# Substitutions in a nanobody designed against an Asp23/Gls24 family protein

The target was an Asp23/Gls24 family envelope stress response protein from Micromonospora: MTAHPPTVPGVALPEPIIDAATVARIATETARQVDGVCAVNPASVRLHDQSVGLDLHLITWYGHNVAAVAETVRAAVADRITTSTGLTVVTVTVTVDDLLVPGVDGG

The starting binder was a nanobody (VHH): EVQLVESGGGLVQAGESLRLSCAASGSTISSSSAGWYRQPPGKQREGVAAISSRGGTGYAESVKGRFAISKANAKNTVYLQMNSLRPEDTAVYYCKVLISGREYWGQGTQVTVSS

Folding the sequences together gives this model.
Amino acid sequence: MTAHPPTVPGVALPEPIIDAATVARIATETARQVDGVCAVNPASVRLHDQSVGLDLHLITWYGHNVAAVAETVRAAVADRITTSTGLTVVTVTVTVDDLLVPGVDGG
Amino acid sequence: EVQLVESGGGLVQAGESLRLSCAASGSTISSSSAGWYRQPPGKQREGVAAISSRGGTGYAESVKGRFAISKANAKNTVYLQMNSLRPEDTAVYYCKVLISGREYWGQGTQVTVSS
Repeated sequence: MTAHPPTVPGVALPEPIIDAATVARIATETARQVDGVCAVNPASVRLHDQSVGLDLHLITWYGHNVAAVAETVRAAVADRITTSTGLTVVTVTVTVDDLLVPGVDGG
Repeated sequence: EVQLVESGGGLVQAGESLRLSCAASGSTISSSSAGWYRQPPGKQREGVAAISSRGGTGYAESVKGRFAISKANAKNTVYLQMNSLRPEDTAVYYCKVLISGREYWGQGTQVTVSS
């Protein structure tokens, strides 16, 4: 069982603290949902005050335009983090590390 | 001299399970992404599953929910657990590992699923 930040009993639930781990989970899940994305490393998050920078690494499926997938991920993550957390997204860098493609036949 | 050696293939009946292994030597795979491909008889090789360098996984729709890719860094090995096998899963299975920007492939292991 994995330990999580403590909850204080008997106190009204405070507004969720927006921390790097929460941003990383939202960003990673958002990226995973984009068509053409096969796998996503957990997002790297730089959180300062109300601003956030993100680095995402993807594996994509063959048959998709890699640049288009990467741009869709960048835009979707920036939008989702903004709407979900209210943070100012200053950067989202998307790197495609690998393609899961057919072998020598190229398909 | 990076080498990948697949094992675990064989002949099984529909509904059974197999676990494929892809043991790497000559380099560690702890910082590497990996994938499994398969080539059914008379068809093009197709991607089946991938695992990113830090453990994110993805699957082809045809195997989602039945197959699980994993990477055991301490054993320098990539696995593919294949459950609820169907005759259409019959193929030669290949592992691929991306090490320092280069692709390395195993020799392939035959999986045959009879009804």

Residues are numbered sequentially along each chain, not by an antibody convention. All structures and outcomes were computed predictions, and none was tested experimentally.

The site comprised target strand residues C38–V40, I59, W61 and D98–L100, loop residues N41, P42, D97 and V101–G103, and helical R32. In the starting binder's CDR2, A50 rested against target I59 and L100, while S52, S53 and R54 hydrogen-bonded to target N41. Framework Y37 bonded to the target backbone at L99 and V101. In CDR3, K96 formed a salt bridge with target D98, L98 lay against it, and E103 placed a like charge nearby.

Each variant was made from the best design so far, termed the baseline.

## I51M, R54H and T57E

The variant carrying I51M, R54H and T57E scored far below the starting baseline. Binder R54 had engaged target N41 and P42, whereas I51 only grazed target I59, and T57 target C38 and A39. The variant could not be placed reliably, and no single substitution could be blamed.

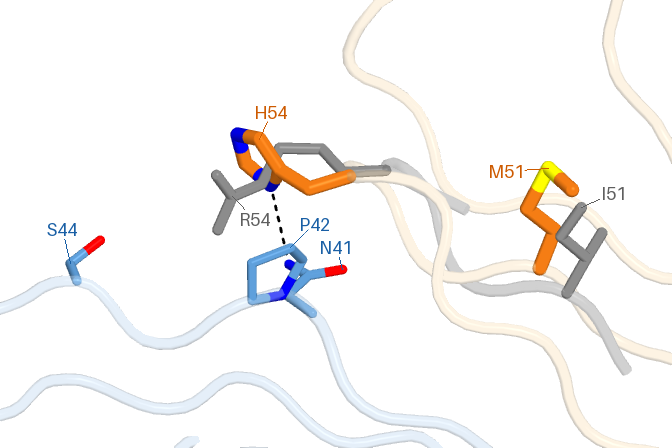
R54H and I51M are shown with target N41, P42 and S44, with old side chains gray, new ones orange and target residues blue. Dashes in these pictures mark polar contacts in a single prediction; the text follows the consensus of the predictions, so the two can differ.

## A50M

A50M alone was predicted to weaken binding greatly. The alanine methyl group had fitted against target I59 and L100, and methionine left no dependable binding mode. This hydrophobic patch probably lacked room for a long side chain, even a nonpolar one.

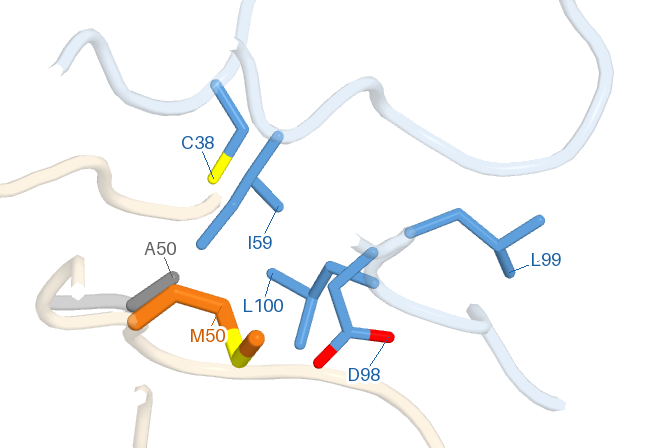
A50M is shown with target C38, I59 and L100.

## S52T and R54L

Together, S52T and R54L scored above the baseline and were carried forward. Threonine kept the hydrogen bond to target N41 and added packing against A39, V40, N41 and I59, plausibly through its extra methyl group. Leucine lost arginine's bond to the target P42 backbone, but retained the backbone bond to N41 and contact with both residues. The individual contributions were not separated.

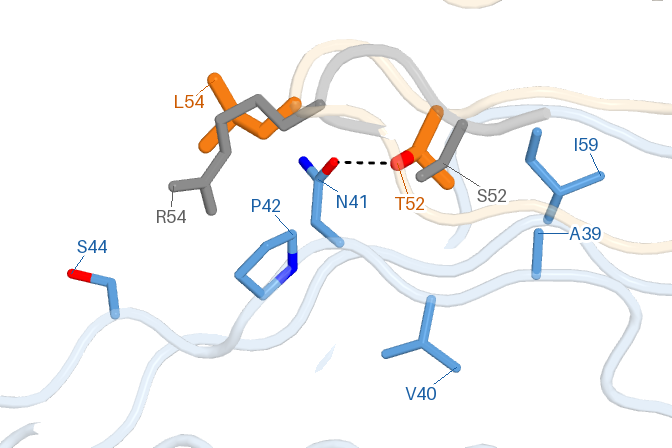
S52T and R54L are shown with target A39–P42 and I59.

## I51L, T52V and Y59R

Combining I51L, T52V and Y59R gave a variant that scored below the baseline. Valine reached target H57 and L58 but lacked the hydroxyl that had bonded to N41, a possible cost. Binder positions 51 and 59 remained marginal contacts. Elsewhere, binder G55 gained a backbone bond to target N41, and binder S33 lost a hydrogen bond to target D98.

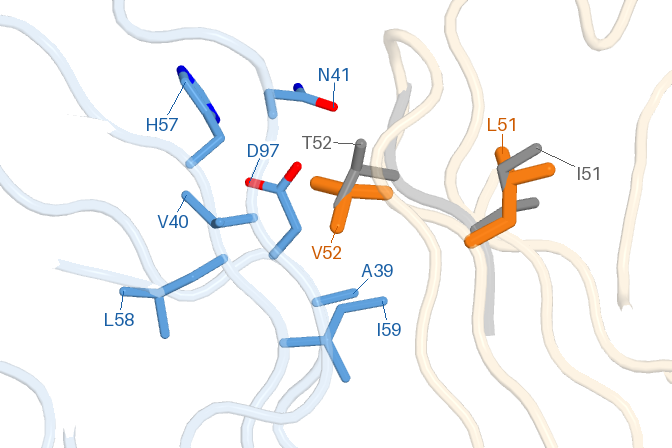
T52V and I51L are shown with target N41, H57, L58 and I59.

## I51Y, G58R and E103S

With I51Y, G58R and E103S, predicted binding weakened sharply, and the complex was too uncertain to interpret. Removing the negative charge near target D98 might have been expected to help. Any benefit may have been outweighed by tyrosine near target I59 or by arginine replacing a glycine beside target C38 and A39.

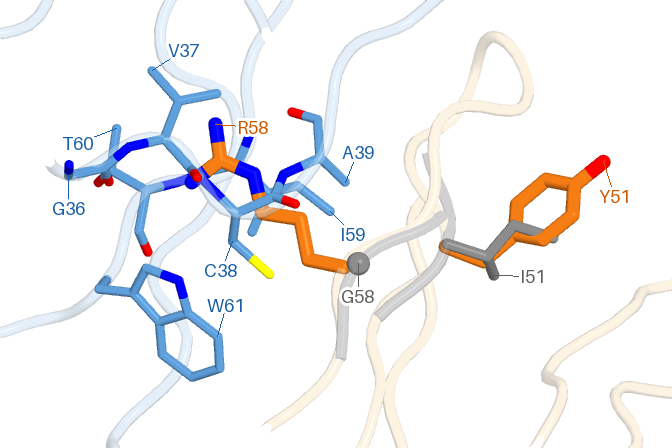
G58R and I51Y are laid onto the baseline pose, with target C38, A39, I59 and W61.

## T52I and L54R

The pair T52I and L54R scored below the baseline. Isoleucine added contacts with target H57, L58 and D97 but gave up A39 and the hydrogen bond to N41. Arginine kept the backbone bond to target N41 without leucine's packing on P42. As with valine, the result suggested a role for the threonine hydroxyl, although neither variant isolated it.

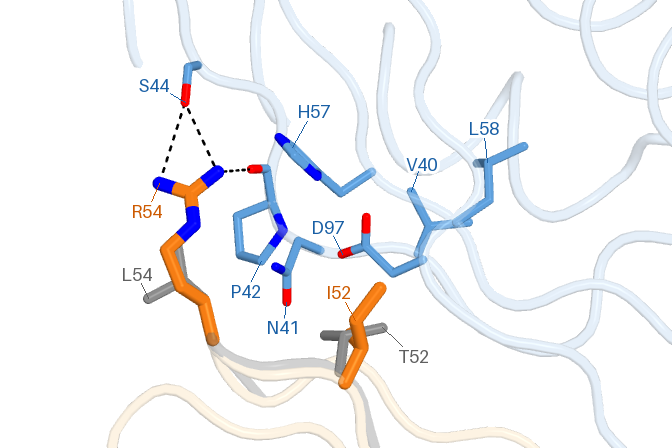
T52I and L54R are shown with target N41, P42, H57 and L58.

## Y59V

Y59V scored about level with the baseline and was not retained. Tyrosine had only brushed target C38 and W61, and valine kept a glancing contact with W61, suggesting that the ring contributed little. The bond from binder S33 to target D98 disappeared without evident cost.

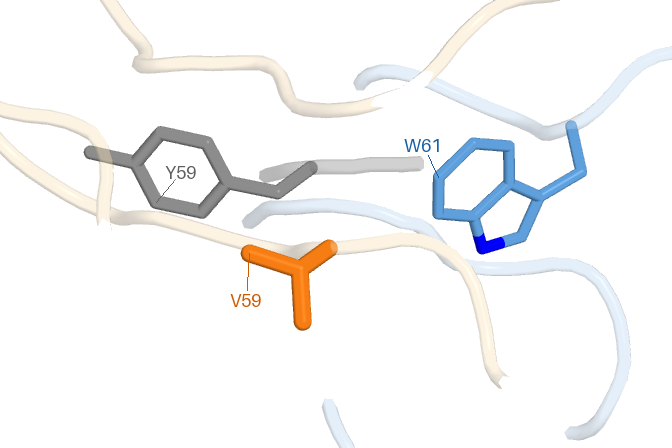
Y59V is shown with target W61.

## G56A

G56A was predicted to weaken binding. Like glycine, alanine made only faint contact with target A39–N41. However, binder T52 lost its packing on target V40, and binder L54 its backbone bond to target N41. The added methyl group may have displaced the loop or disfavored a backbone conformation accessible to glycine.

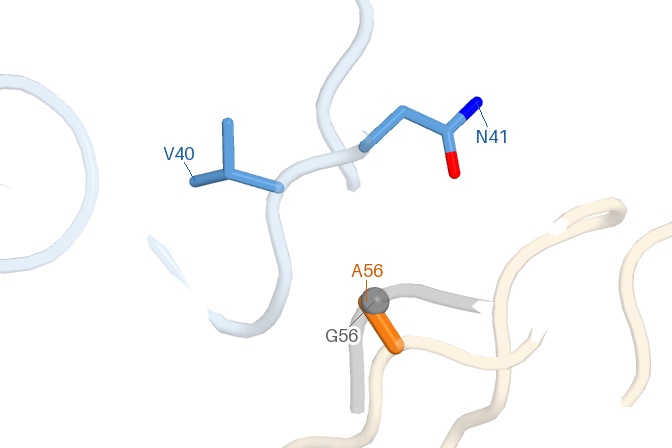
G56A is shown with target V40 and N41.

## S53A, T57V and L98V

The variant with S53A, T57V and L98V scored above the baseline and replaced it. Alanine gave up serine's hydrogen bond to target N41, binder V57 still skimmed target C38 and A39, and binder V98 preserved the packing on target D98. Binder S33 lost its bond to that aspartate. These contacts did not explain the gain.

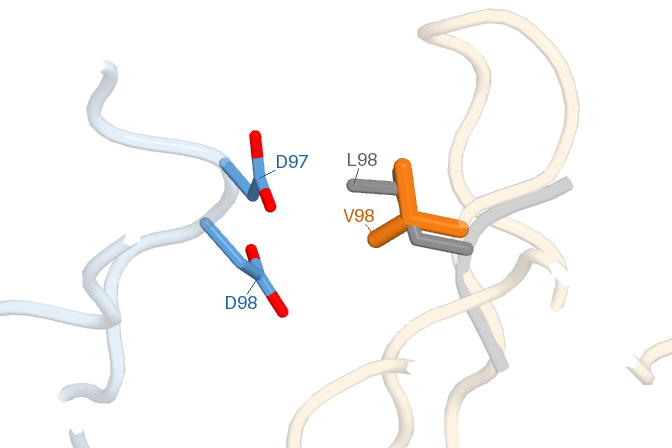
L98V is shown with target D97 and D98.

## A50E, G56F and Y59F

Introducing A50E, G56F and Y59F put the design far below the baseline, with no trustworthy arrangement of the chains. A carboxylate against hydrophobic target I59 and L100 was one likely liability, and a ring replacing glycine near target V40 was another. Binder Y59 had made little contact.

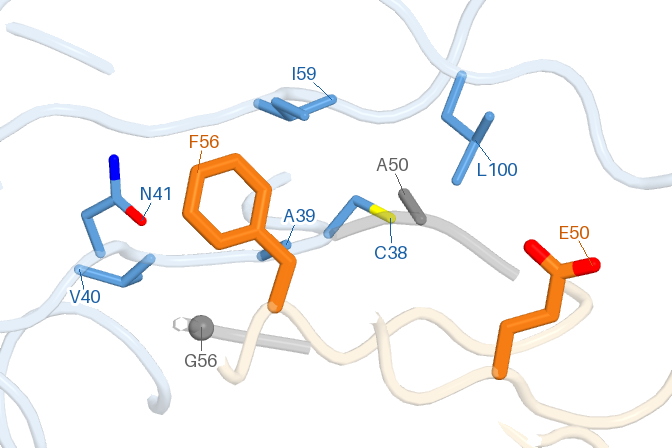
G56F and A50E are shown with target C38–N41, I59 and L100.

## I51Y and L54Y

I51Y with L54Y was predicted to weaken binding severely. Binder L54 had lain against target N41 and P42, while I51 scarcely reached target I59. Either tyrosine might have disturbed CDR2, but the modelled complex was too uncertain to show how.

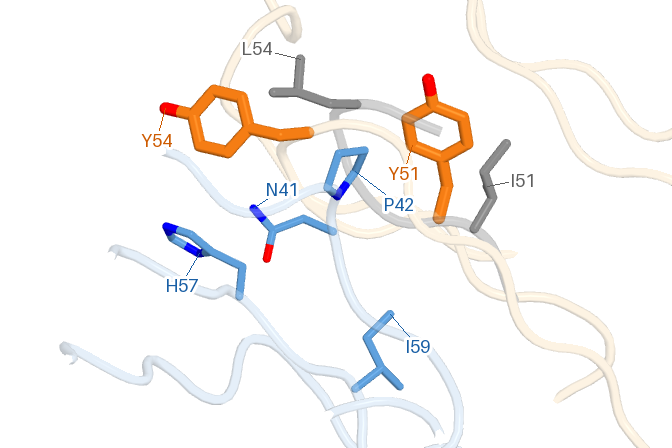
L54Y and I51Y are shown with target N41, P42, H57 and I59.

## A50G

On its own, A50G scored far below the baseline. Packing against target I59 and L100 dwindled to slight contact, and binder L54 no longer rested on target P42. Taken with A50M, this suggested a space suited to a methyl group, which glycine left empty and methionine overfilled.

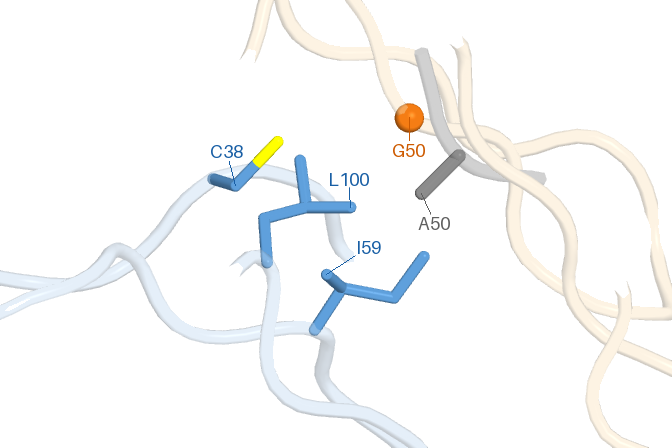
A50G is shown with target C38, I59 and L100.

## G56L and V98F

Substitutions G56L and V98F brought a large drop in predicted binding and left the binder's placement unresolved. Glycine had sat lightly against target A39, V40 and P42, and valine against target D98. Added bulk at either site could have been responsible.

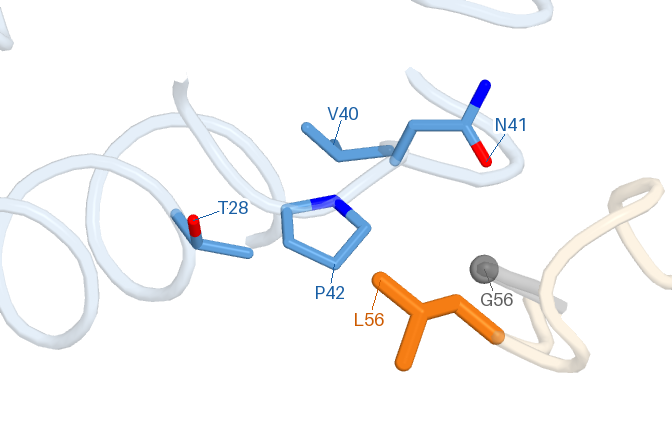
G56L is shown with target T28 and V40–P42.

## L54R and S100G

The L54R and S100G variant scored far below the baseline. Arginine retained leucine's contacts and added hydrogen bonds to target S44 and the P42 backbone, while binder position 100 made no consistent contact before or after. The contacts therefore did not account for the decline. Desolvating arginine or loosening CDR3 with glycine may have contributed.

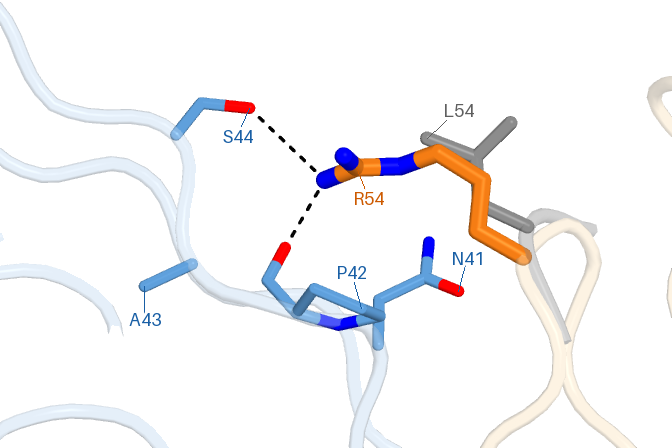
L54R is shown with target N41–S44.

## G56F and G58L

G56F and G58L together scored far below the baseline, and no reliable complex emerged. Both glycines had lain lightly along the target's C38–P42 segment, where a close approach of CDR2 may have left little room for large side chains.

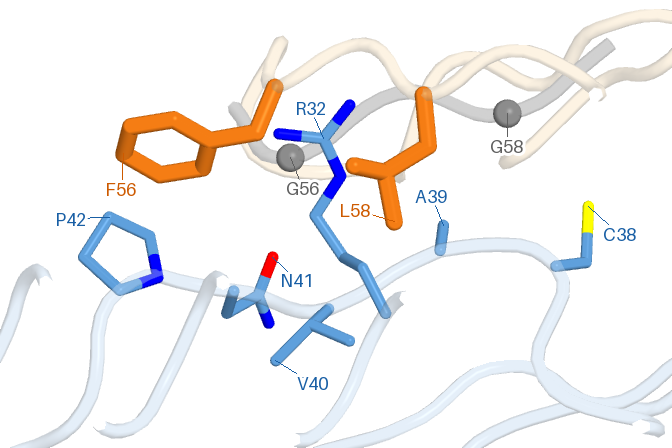
G58L and G56F are shown with target R32 and C38–P42.

## G56L

By itself, G56L was predicted to weaken binding greatly. Replacing the glycine near target A39, V40 and P42 was enough to prevent a dependable placement, so the earlier pairing revealed little about V98F. Together with the milder loss from alanine, this implied a steric or conformational need for glycine.

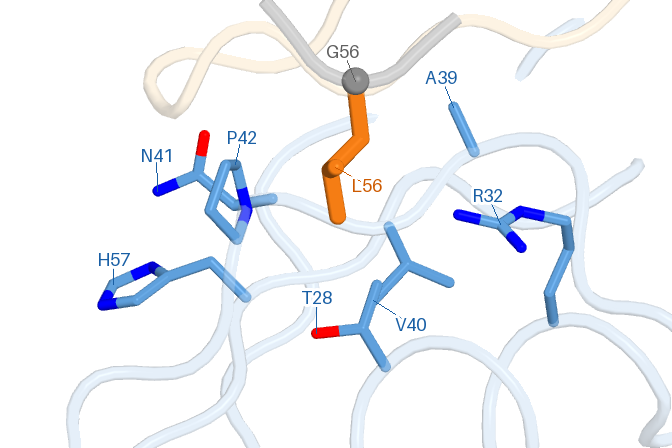
G56L is laid onto the baseline pose, with target T28, R32 and A39–P42.

## V98R

V98R was predicted to strengthen binding and was kept. Arginine continued to lie against target D98, where its positive charge plausibly complemented the aspartate and offset nearby binder E103, although it formed no modelled salt bridge. Binder S33 regained its hydrogen bond to target D98, and the backbone of binder V57 gained one to target R32.

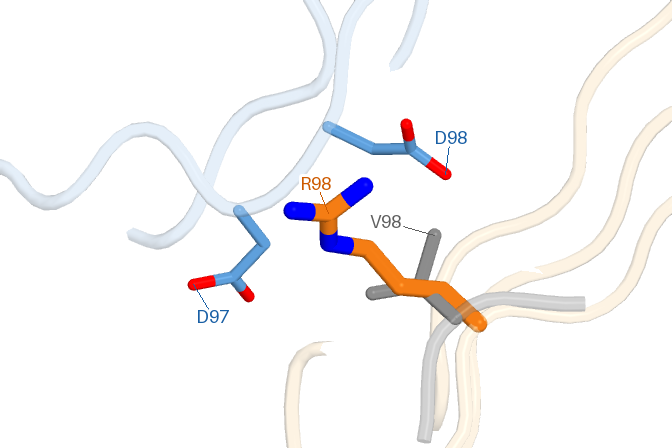
V98R is shown with target D97 and D98.

## The resulting design

The best design carried S52T, S53A, R54L, T57V and L98R, and scored far above the start with a confidently predicted interface. Its sequence was: EVQLVESGGGLVQAGESLRLSCAASGSTISSSSAGWYRQPPGKQREGVAAITALGGVGYAESVKGRFAISKANAKNTVYLQMNSLRPEDTAVYYCKVRISGREYWGQGTQVTVSS

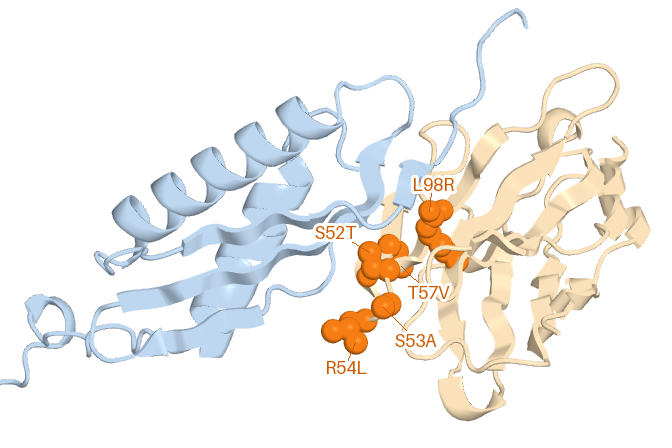
The final complex is shown with the target pale blue, the binder pale orange and side chains that differ from the start as orange spheres.

## What the predictions favored

Against target I59 and L100, the predictions favored alanine at binder position 50. Around target N41 and P42, they favored threonine at 52, combining a hydroxyl with compact packing, and leucine at 54, although both preferences came from combined substitutions. Glycine at 56 appeared to let these residues seat properly.

Target D98 was best matched by a positive, polar neighborhood of binder K96, R98 and S33. Framework Y37, E46 and G47 held the target's L100–G103 segment through packing and hydrogen bonds to its backbone. Of these binder positions, only 98 was varied.

The predictions argued against enlarging or shrinking binder A50 and against adding a side chain at G56. Less certainly, they disfavored losing the T52 hydroxyl, restoring arginine at 54, or replacing I51 or G58. Overall, they favored a compact, closely fitting CDR2 and positive charge beside target D98.